The target is the large ribosomal subunit protein eL31 from the TACK group of archaea: MQTEKVAFTLERDYVITLRKAYWLGRSKRAKRAINIIKKFVERHLKTQDIVLDSKVNEFVWARSIEKPPRRIKIHVGLTKEKKAYVYLSQDTR

The starting binder is a nanobody of 123 residues: QLQLQESGPGLVKPSETLSLTCTVSGGSISIYGALWSWIRQPPGKGLEWIGHIDVSGTANYNPSLENRVTISVDTSKNQFSLKLSSVTAADTAVYYCARGLRFSGGGRSVDYRGQGTLVTVSS

Predicted structure:
């Protein structure tokens, strides 16, 4: 199996509060939550070129409508081209 | 910085099972989108992909090895492992563990690899 090598210049883990998404109706909560995540990463990594892994969207949209997560844990890798790749992470501790 | 460290016996007898563990430090193994991989390089030959596993426990193996290989992940220990059964001298190689990440657009990369550990299959 051949893989293309891409090096991250920086990797960070974040926990982001999503409570402001609760100020909106349920269908608007997921869109707001995604925007909160994107703006957080833009601010902290100083880039607007954000790629969310599909598992991030699945986490935000697939949780219970009545009790969506108030926070999300993510892992972010930044390339030398300033492209930020955002992955869902878990802390088992 | 994320670091991967291979561990296990350097000498394995023929017909026995080669068993290696990769310990991930400086970061979490629990990244959805990561494929935790085993790769080997026999003496004088190129790199051969053995297989990989994601944190949900889904594994894929090189078809040439799949009847003898098992890869598992233990997220609580931040480790993943390789078992290769019924080894022969042909399985002598430097074994590496590695992380691959899924990128939108279809590409994958191996961006961290351990230093490698030599496993010799000998009587």
């Amino acid at each position: 199996m051949q893989t293309e090598k891409v090096a991250f210049t920086l990797e960070r883990d974040y926990v982001i509060t999503l409570r402001k998404a609760y100020w909106l109706g349920r269908s608007k909560r997921a869109k707001r939550a995604i925007n909160i995540i994107k703006k957080f990463v833009e601010r902290h990594l100083k880039t607007q070129d954000i790629v969310l892994d599909s598992k991030v969207n699945e986490f935000v949209w697939a949780r219970s409508i009545e009790k969506p997560p108030r926070r999300i844990k993510i892992h972010v890798g930044l390339t030398k081209e300033k492209k930020a790749y955002v992955y869902l992470s878990q802390d088992t501790r | 910085q994320l670091q991967l460290q291979e561990s296990g016996p350097g000498l394995v007898k023929p017909s026995e099972t080669l068993s290696l563990t990769c310990t991930v430090s400086g970061g979490s193994i629990s990244i959805y989108g990561a494929l935790w991989s085993w790769i080997r390089q026999p003496p004088g030959k190129g790199l051969e992909w053995i297989g990989h596993i994601d944190v949900s426990g889904t594994a894929n193996y090189n078809p040439s090895l799949e009847n003898r290989v098992t890869i598992s992940v233990d997220t609580s220990k931040n480790q993943f492992s390789l078992k290769l059964s019924s080894v022969t001298a042909a399985d002598t190689a430097v074994y590496y563990c590695a992380r691959g990440l899924r990128f939108s657009g279809g590409g994958r990369s191996v961006d961290y690899r351990g230093q490698g550990t030599l496993v010799t299959v000998s009587s």

The site spans target strand residues, including Glu11, His75, Tyr85, Tyr87 and Leu88, along with Val6, Phe8, Asp53 and Gln90 in loops and Lys55 in a helix. The nanobody reaches it with its CDR1 and CDR3 loops. Numbering runs sequentially along each chain, with no antibody scheme. All structures and binding effects here are computed predictions, not experimental measurements.

Each candidate is compared with the baseline, the best design so far.

## Candidate 1: Val110Glu

The binder's Val110, in CDR3, only grazes target Glu4. Is it true, as a colleague thinks, that Val110Glu binds more poorly than the starting design?

No, predicted binding is comparable, and the baseline stays. Glu110 makes a backbone hydrogen bond to target Lys5, and the pose shifts. Binder Ser104 gains packing on target Phe8, while binder Ser30 and Phe103 lose theirs on Gln90 and Val6, respectively. The gains and losses may cancel.

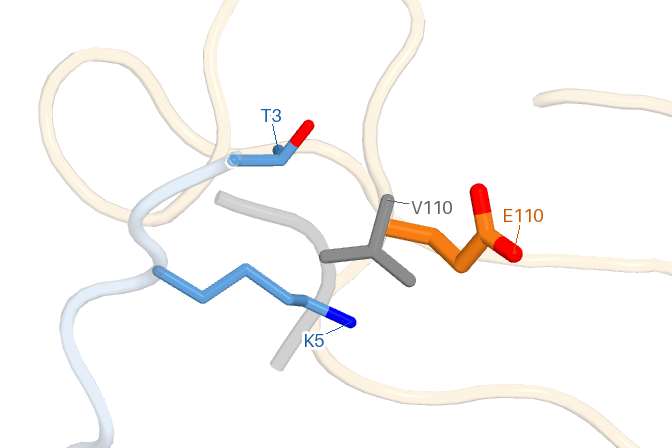
Val110Glu near target Thr3 and Lys5, with the old side chain gray, the new one orange and target residues blue. The close-ups each come from a single predicted structure, whose polar contacts are dashed; a bond that most other predictions lack is treated as absent in the text.

## Candidate 2: Arg99Met

Arg99 in CDR3 forms a salt bridge with target Glu11. Would Arg99Met bind less well than the baseline?

Yes, it is predicted to bind far less well. No reliable pose emerges. Methionine is long but uncharged, so losing the salt bridge is the likely cause.

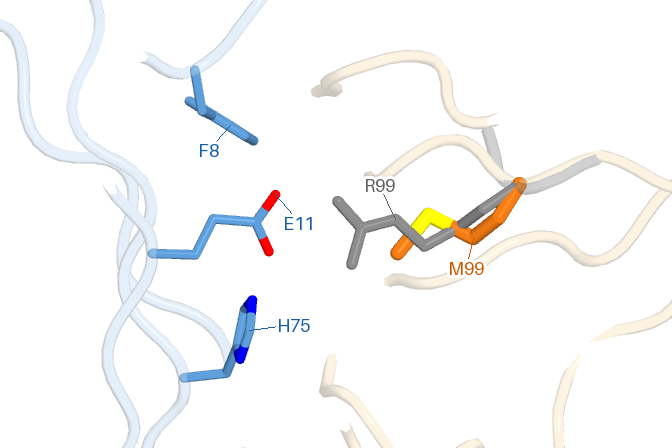
Arg99Met laid onto the baseline pose, with target Phe8, Glu11 and His75.

## Candidate 3: Leu101Phe

Leu101 in CDR3 rests against target Phe8 and Tyr87. Does Leu101Phe do anything to binding at all?

Yes, it strengthens predicted binding and becomes the new baseline. Phe101 keeps the same partners, and its larger, flat ring probably fits these aromatic side chains more fully.

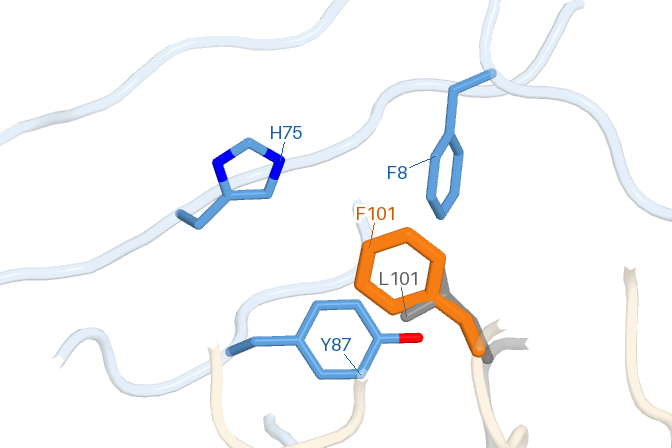
Leu101Phe with target Phe8, His75 and Tyr87.

## Candidate 4: Phe101His

The binder's new Phe101 lies against target Phe8 and Tyr87. A colleague expects Phe101His to bind more poorly. Is that so?

Yes, predicted binding is far weaker, so Phe101 stays. The variant cannot be placed with confidence. Histidine also has a ring, but it is smaller and more polar, which probably suits this hydrophobic patch poorly.

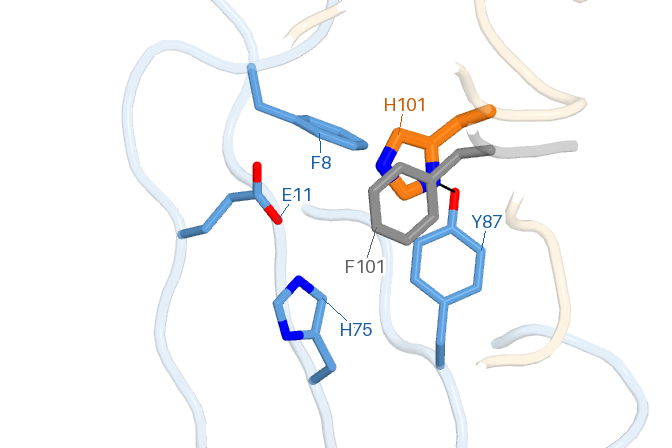
Phe101His with target Phe8, Glu11, His75 and Tyr87.

## Candidate 5: Ile31Pro

Ile31 in CDR1 sits against target His75 and Tyr87. Would Ile31Pro bind less well than the baseline?

Yes, modelled binding is weaker. Pro31 keeps His75 but loses Tyr87, and a new contact between binder Val55 and target Gln90 does not compensate. Proline's compact ring may be unable to span both partners.

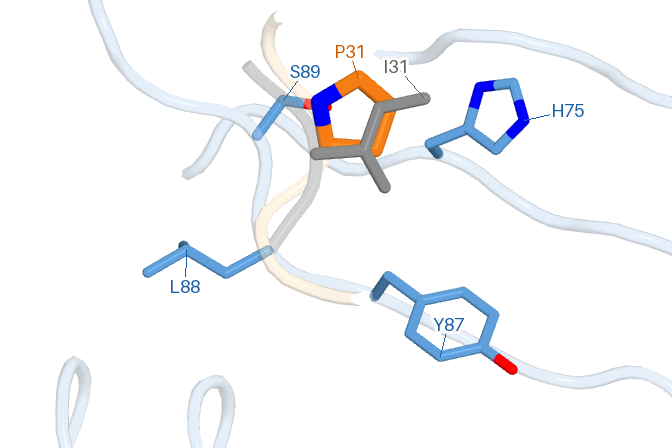
Ile31Pro with target His75, Tyr87, Leu88 and Ser89.

## Candidate 6: Ser30Gln

Ser30 in CDR1 packs against target Gln90, and their backbones share a hydrogen bond. Does Ser30Gln affect binding at all?

Not really: it is predicted to be neutral and is not kept. Gln30 preserves both contacts. The hydrogen bond uses only backbone atoms, and the longer side chain apparently adds little.

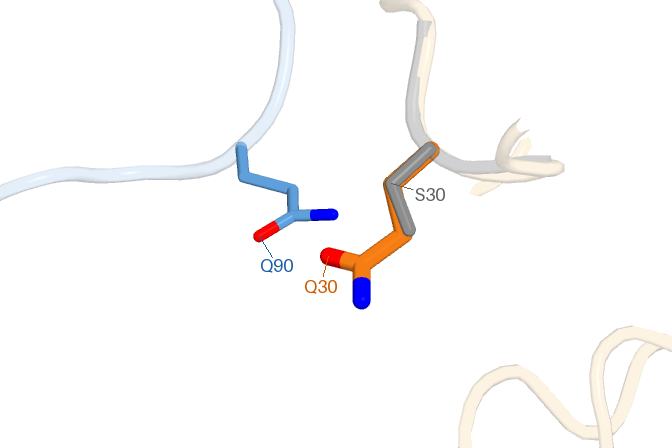
Ser30Gln with target Gln90.

## Candidate 7: Arg99Val

The binder's Arg99 pairs with the negative charge of target Glu11. Is a colleague justified in thinking that Arg99Val binds more poorly?

Yes, computed binding falls sharply, and no dependable pose is found. Short, hydrophobic valine has neither the reach nor the charge to pair with Glu11, which probably explains the loss.

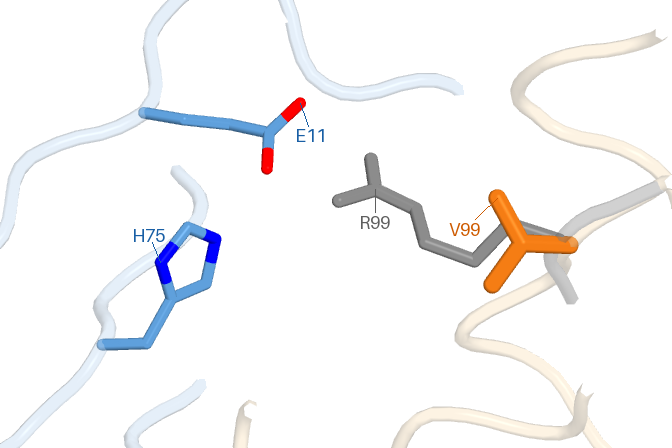
Arg99Val laid onto the baseline pose, with target Glu11 and His75.

## Candidate 8: Tyr32Asn

Tyr32 in CDR1 lies against target Lys55, Leu88 and Gln90, and its backbone hydrogen-bonds to that of Leu88. Would Tyr32Asn bind less well?

Yes, it is expected to bind less well. Asn32 retains the backbone bond and the contacts with Lys55 and Leu88, but no longer packs against Gln90. The small amide probably covers less of the target than the ring does.

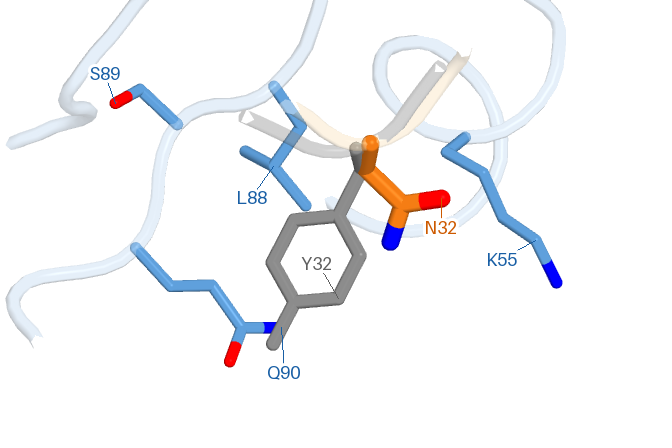
Tyr32Asn with target Lys55, Leu88, Ser89 and Gln90.

## Candidate 9: Arg108Leu

Arg108 in CDR3 only brushes target Thr3 and Glu4. Does Arg108Leu make any difference to binding?

Yes, it weakens predicted binding. Leu108 packs against target Met1 and forms a backbone hydrogen bond with Glu4, but the pose shifts and binder Ser30 loses its packing on target Gln90. The shift may cost more than the new contacts return.

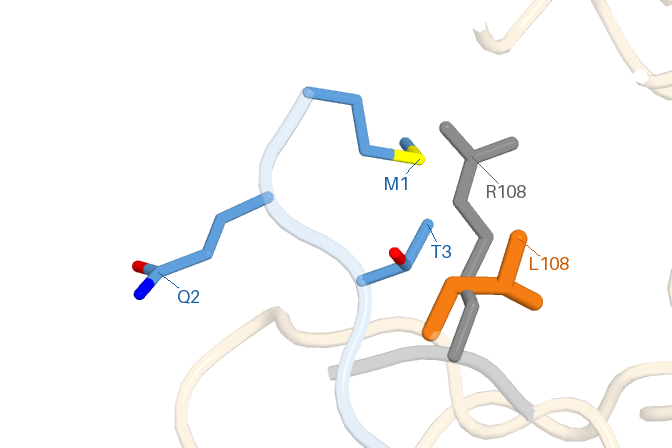
Arg108Leu with target Met1, Gln2 and Thr3.

## Candidate 10: Tyr32Ile

The binder's Tyr32 contacts target Lys55, Leu88 and Gln90. Does Tyr32Ile bind more poorly, as a colleague suspects?

Yes, the prediction agrees. Ile32 keeps those partners and the backbone bond to Leu88, and binder Tyr112 gains a hydrogen bond to target Glu11, so the contacts do not explain the loss. Together with the asparagine result, it suggests a preference for tyrosine's broad ring or its hydroxyl.

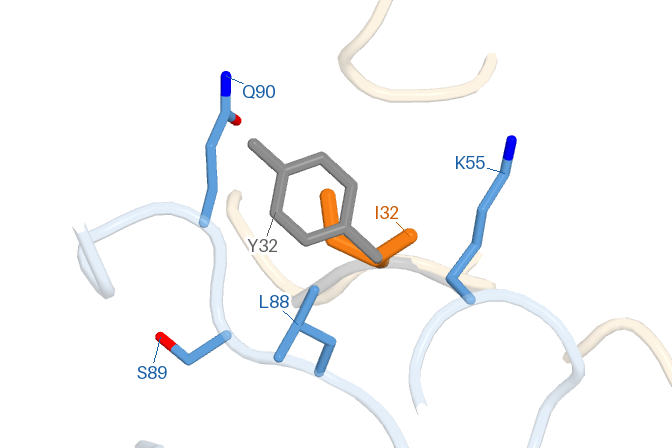
Tyr32Ile with target Lys55, Leu88, Ser89 and Gln90.

## Candidate 11: Arg99Ser

In the baseline, binder Arg99 still makes its salt bridge to target Glu11. Would Arg99Ser bind less well?

Yes, predicted binding is much weaker, and the pose is uncertain. A small polar residue fails here as methionine and valine do, which points to a need for arginine's charge and reach.

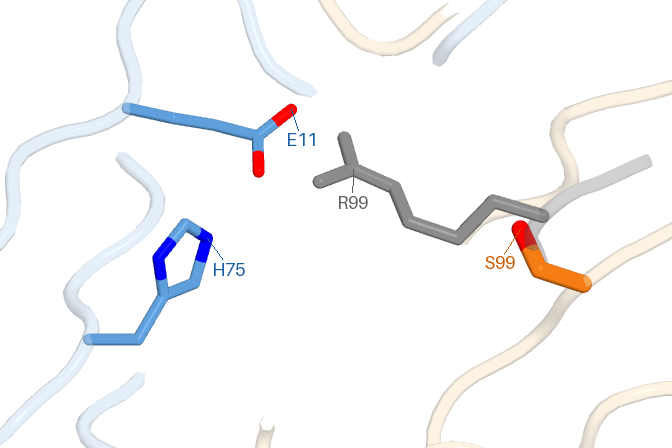
Arg99Ser with target Glu11 and His75.

## Candidate 12: Gly33Pro

Gly33 in CDR1 makes only glancing contact with target Tyr87. Does Gly33Pro do anything to binding?

Yes, it greatly weakens modelled binding and leaves no convincing pose. So light a contact hardly explains this. Proline restricts the backbone and may distort the loop that presents binder Ile31 and Tyr32.

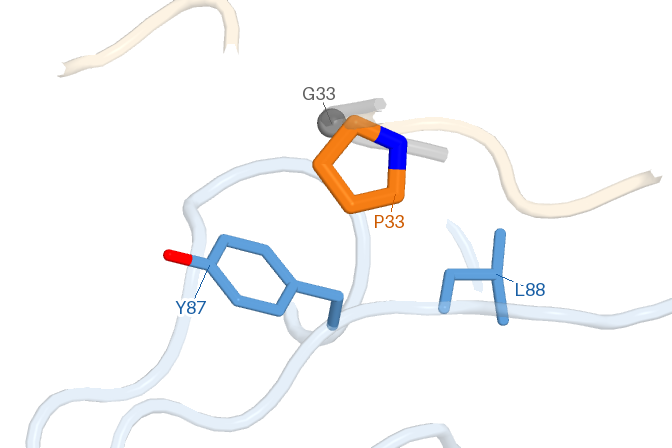
Gly33Pro with target Tyr87 and Leu88.

## Candidate 13: Tyr112Phe

Tyr112 in CDR3 hydrogen-bonds to target Glu11 in the starting design, but scarcely meets it in the current baseline. A colleague thinks Tyr112Phe binds more poorly. Does it?

No, computed binding is comparable, and the baseline stays. Phe112 also just skims Glu11, while binder Tyr32 gains a hydrogen bond to target Gln90. The hydroxyl at position 112 appears dispensable.

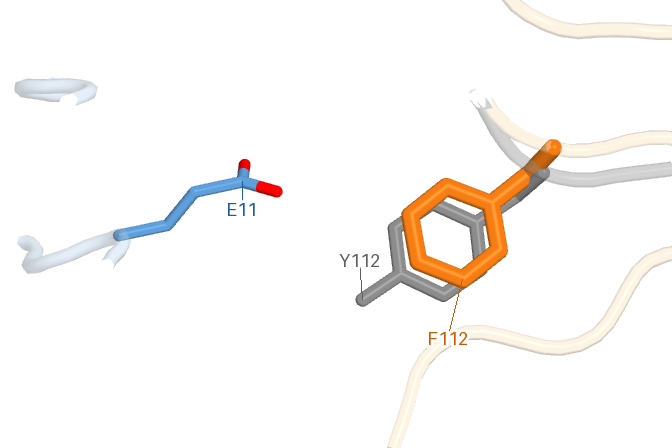
Tyr112Phe with target Glu11.

## Candidate 14: Asn60Lys

Asn60 in CDR2 has no lasting contact with the target. Would Asn60Lys bind less well than the baseline?

No, it is predicted to bind about as well, and it is not kept. Lys60 also finds no steady partner, so the added charge is probably too far from the target to matter.

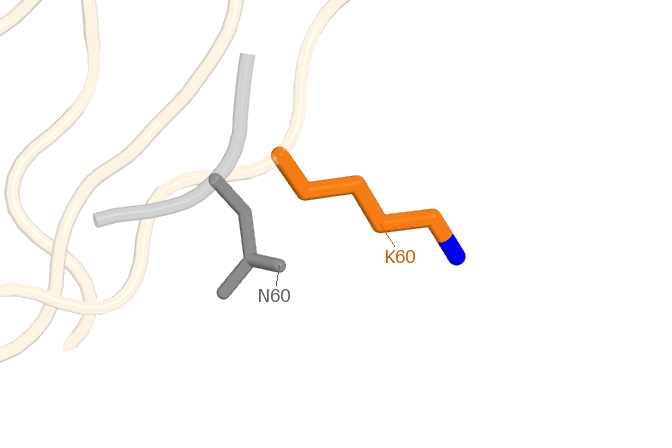
Asn60Lys, with no target residue close enough to be drawn.

## Candidate 15: Ser30Gly

The binder's Ser30 meets target Gln90 through packing and a hydrogen bond between backbones. Does Ser30Gly change binding at all?

Yes, it strengthens predicted binding and joins Leu101Phe in the baseline. Gly30 gives up the packing but keeps the backbone bond. Binder Tyr32 gains a hydrogen bond to Gln90, and binder Phe101 now reaches target His75. Glycine may let the loop settle in a way that serine and glutamine do not.

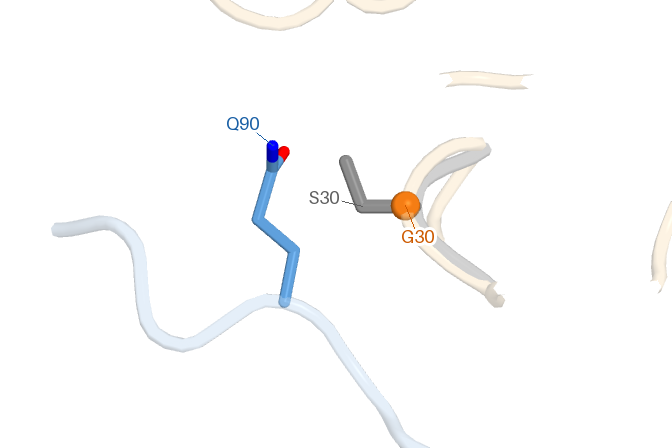
Ser30Gly with target Gln90.

## Candidate 16: Phe103Leu

Phe103 in CDR3 nestles against target Val6, Phe8 and Tyr85. Is it true, as a colleague believes, that Phe103Leu binds more poorly?

No, it is predicted to bind far more strongly and becomes the baseline. Leu103 keeps the same partners, and more of CDR3 engages: Arg108 forms a backbone hydrogen bond with target Val6, Ser109 packs against target Phe8, and Val110 against target Lys5. Binder Asp111 no longer sits near the like charge of target Glu11, though binder Tyr32 loses contact with target Ser89. The smaller leucine plausibly lets CDR3 lie closer along the target's N-terminal segment.

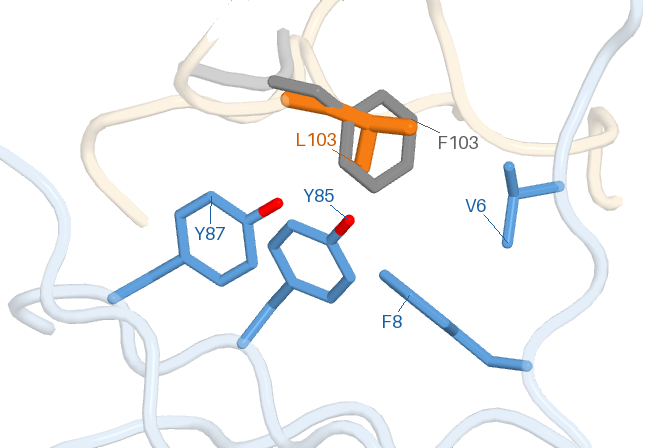
Phe103Leu with target Val6, Phe8, Tyr85 and Tyr87.

## What the target wants

The best design overall is Ser30Gly/Leu101Phe/Phe103Leu, which has a confidently modelled interface and is predicted to bind far better than the start: QLQLQESGPGLVKPSETLSLTCTVSGGSIGIYGALWSWIRQPPGKGLEWIGHIDVSGTANYNPSLENRVTISVDTSKNQFSLKLSSVTAADTAVYYCARGFRLSGGGRSVDYRGQGTLVTVSS

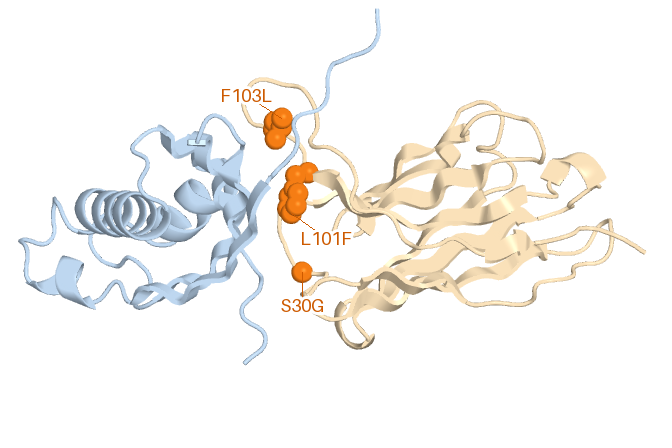
The final complex, with the target pale blue, the binder pale orange and the Ser30Gly/Leu101Phe/Phe103Leu positions as orange spheres.

In CDR3, the predictions favor arginine at 99 opposite target Glu11, and phenylalanine at 101 against target Phe8, His75 and Tyr87. At 103, facing target Val6, Phe8 and Tyr85, they favor leucine over phenylalanine, so hydrophobic size has to be matched to each position. Binder Arg102 adds a backbone hydrogen bond to target Tyr87, and binder residues 108 to 110 run along target Lys5 to Phe8.

In CDR1, they favor glycine at 30, bonded through its backbone to target Gln90, isoleucine at 31 across target His75 and Tyr87, and tyrosine at 32 against target Lys55, Leu88 and Gln90.

The mutations tried at binder positions 60, 110 and 112 make little predicted difference. The predictions argue most strongly against an uncharged residue at 99, histidine at 101 and proline at 33. They also disfavor proline at 31, smaller side chains at 32 and leucine at 108.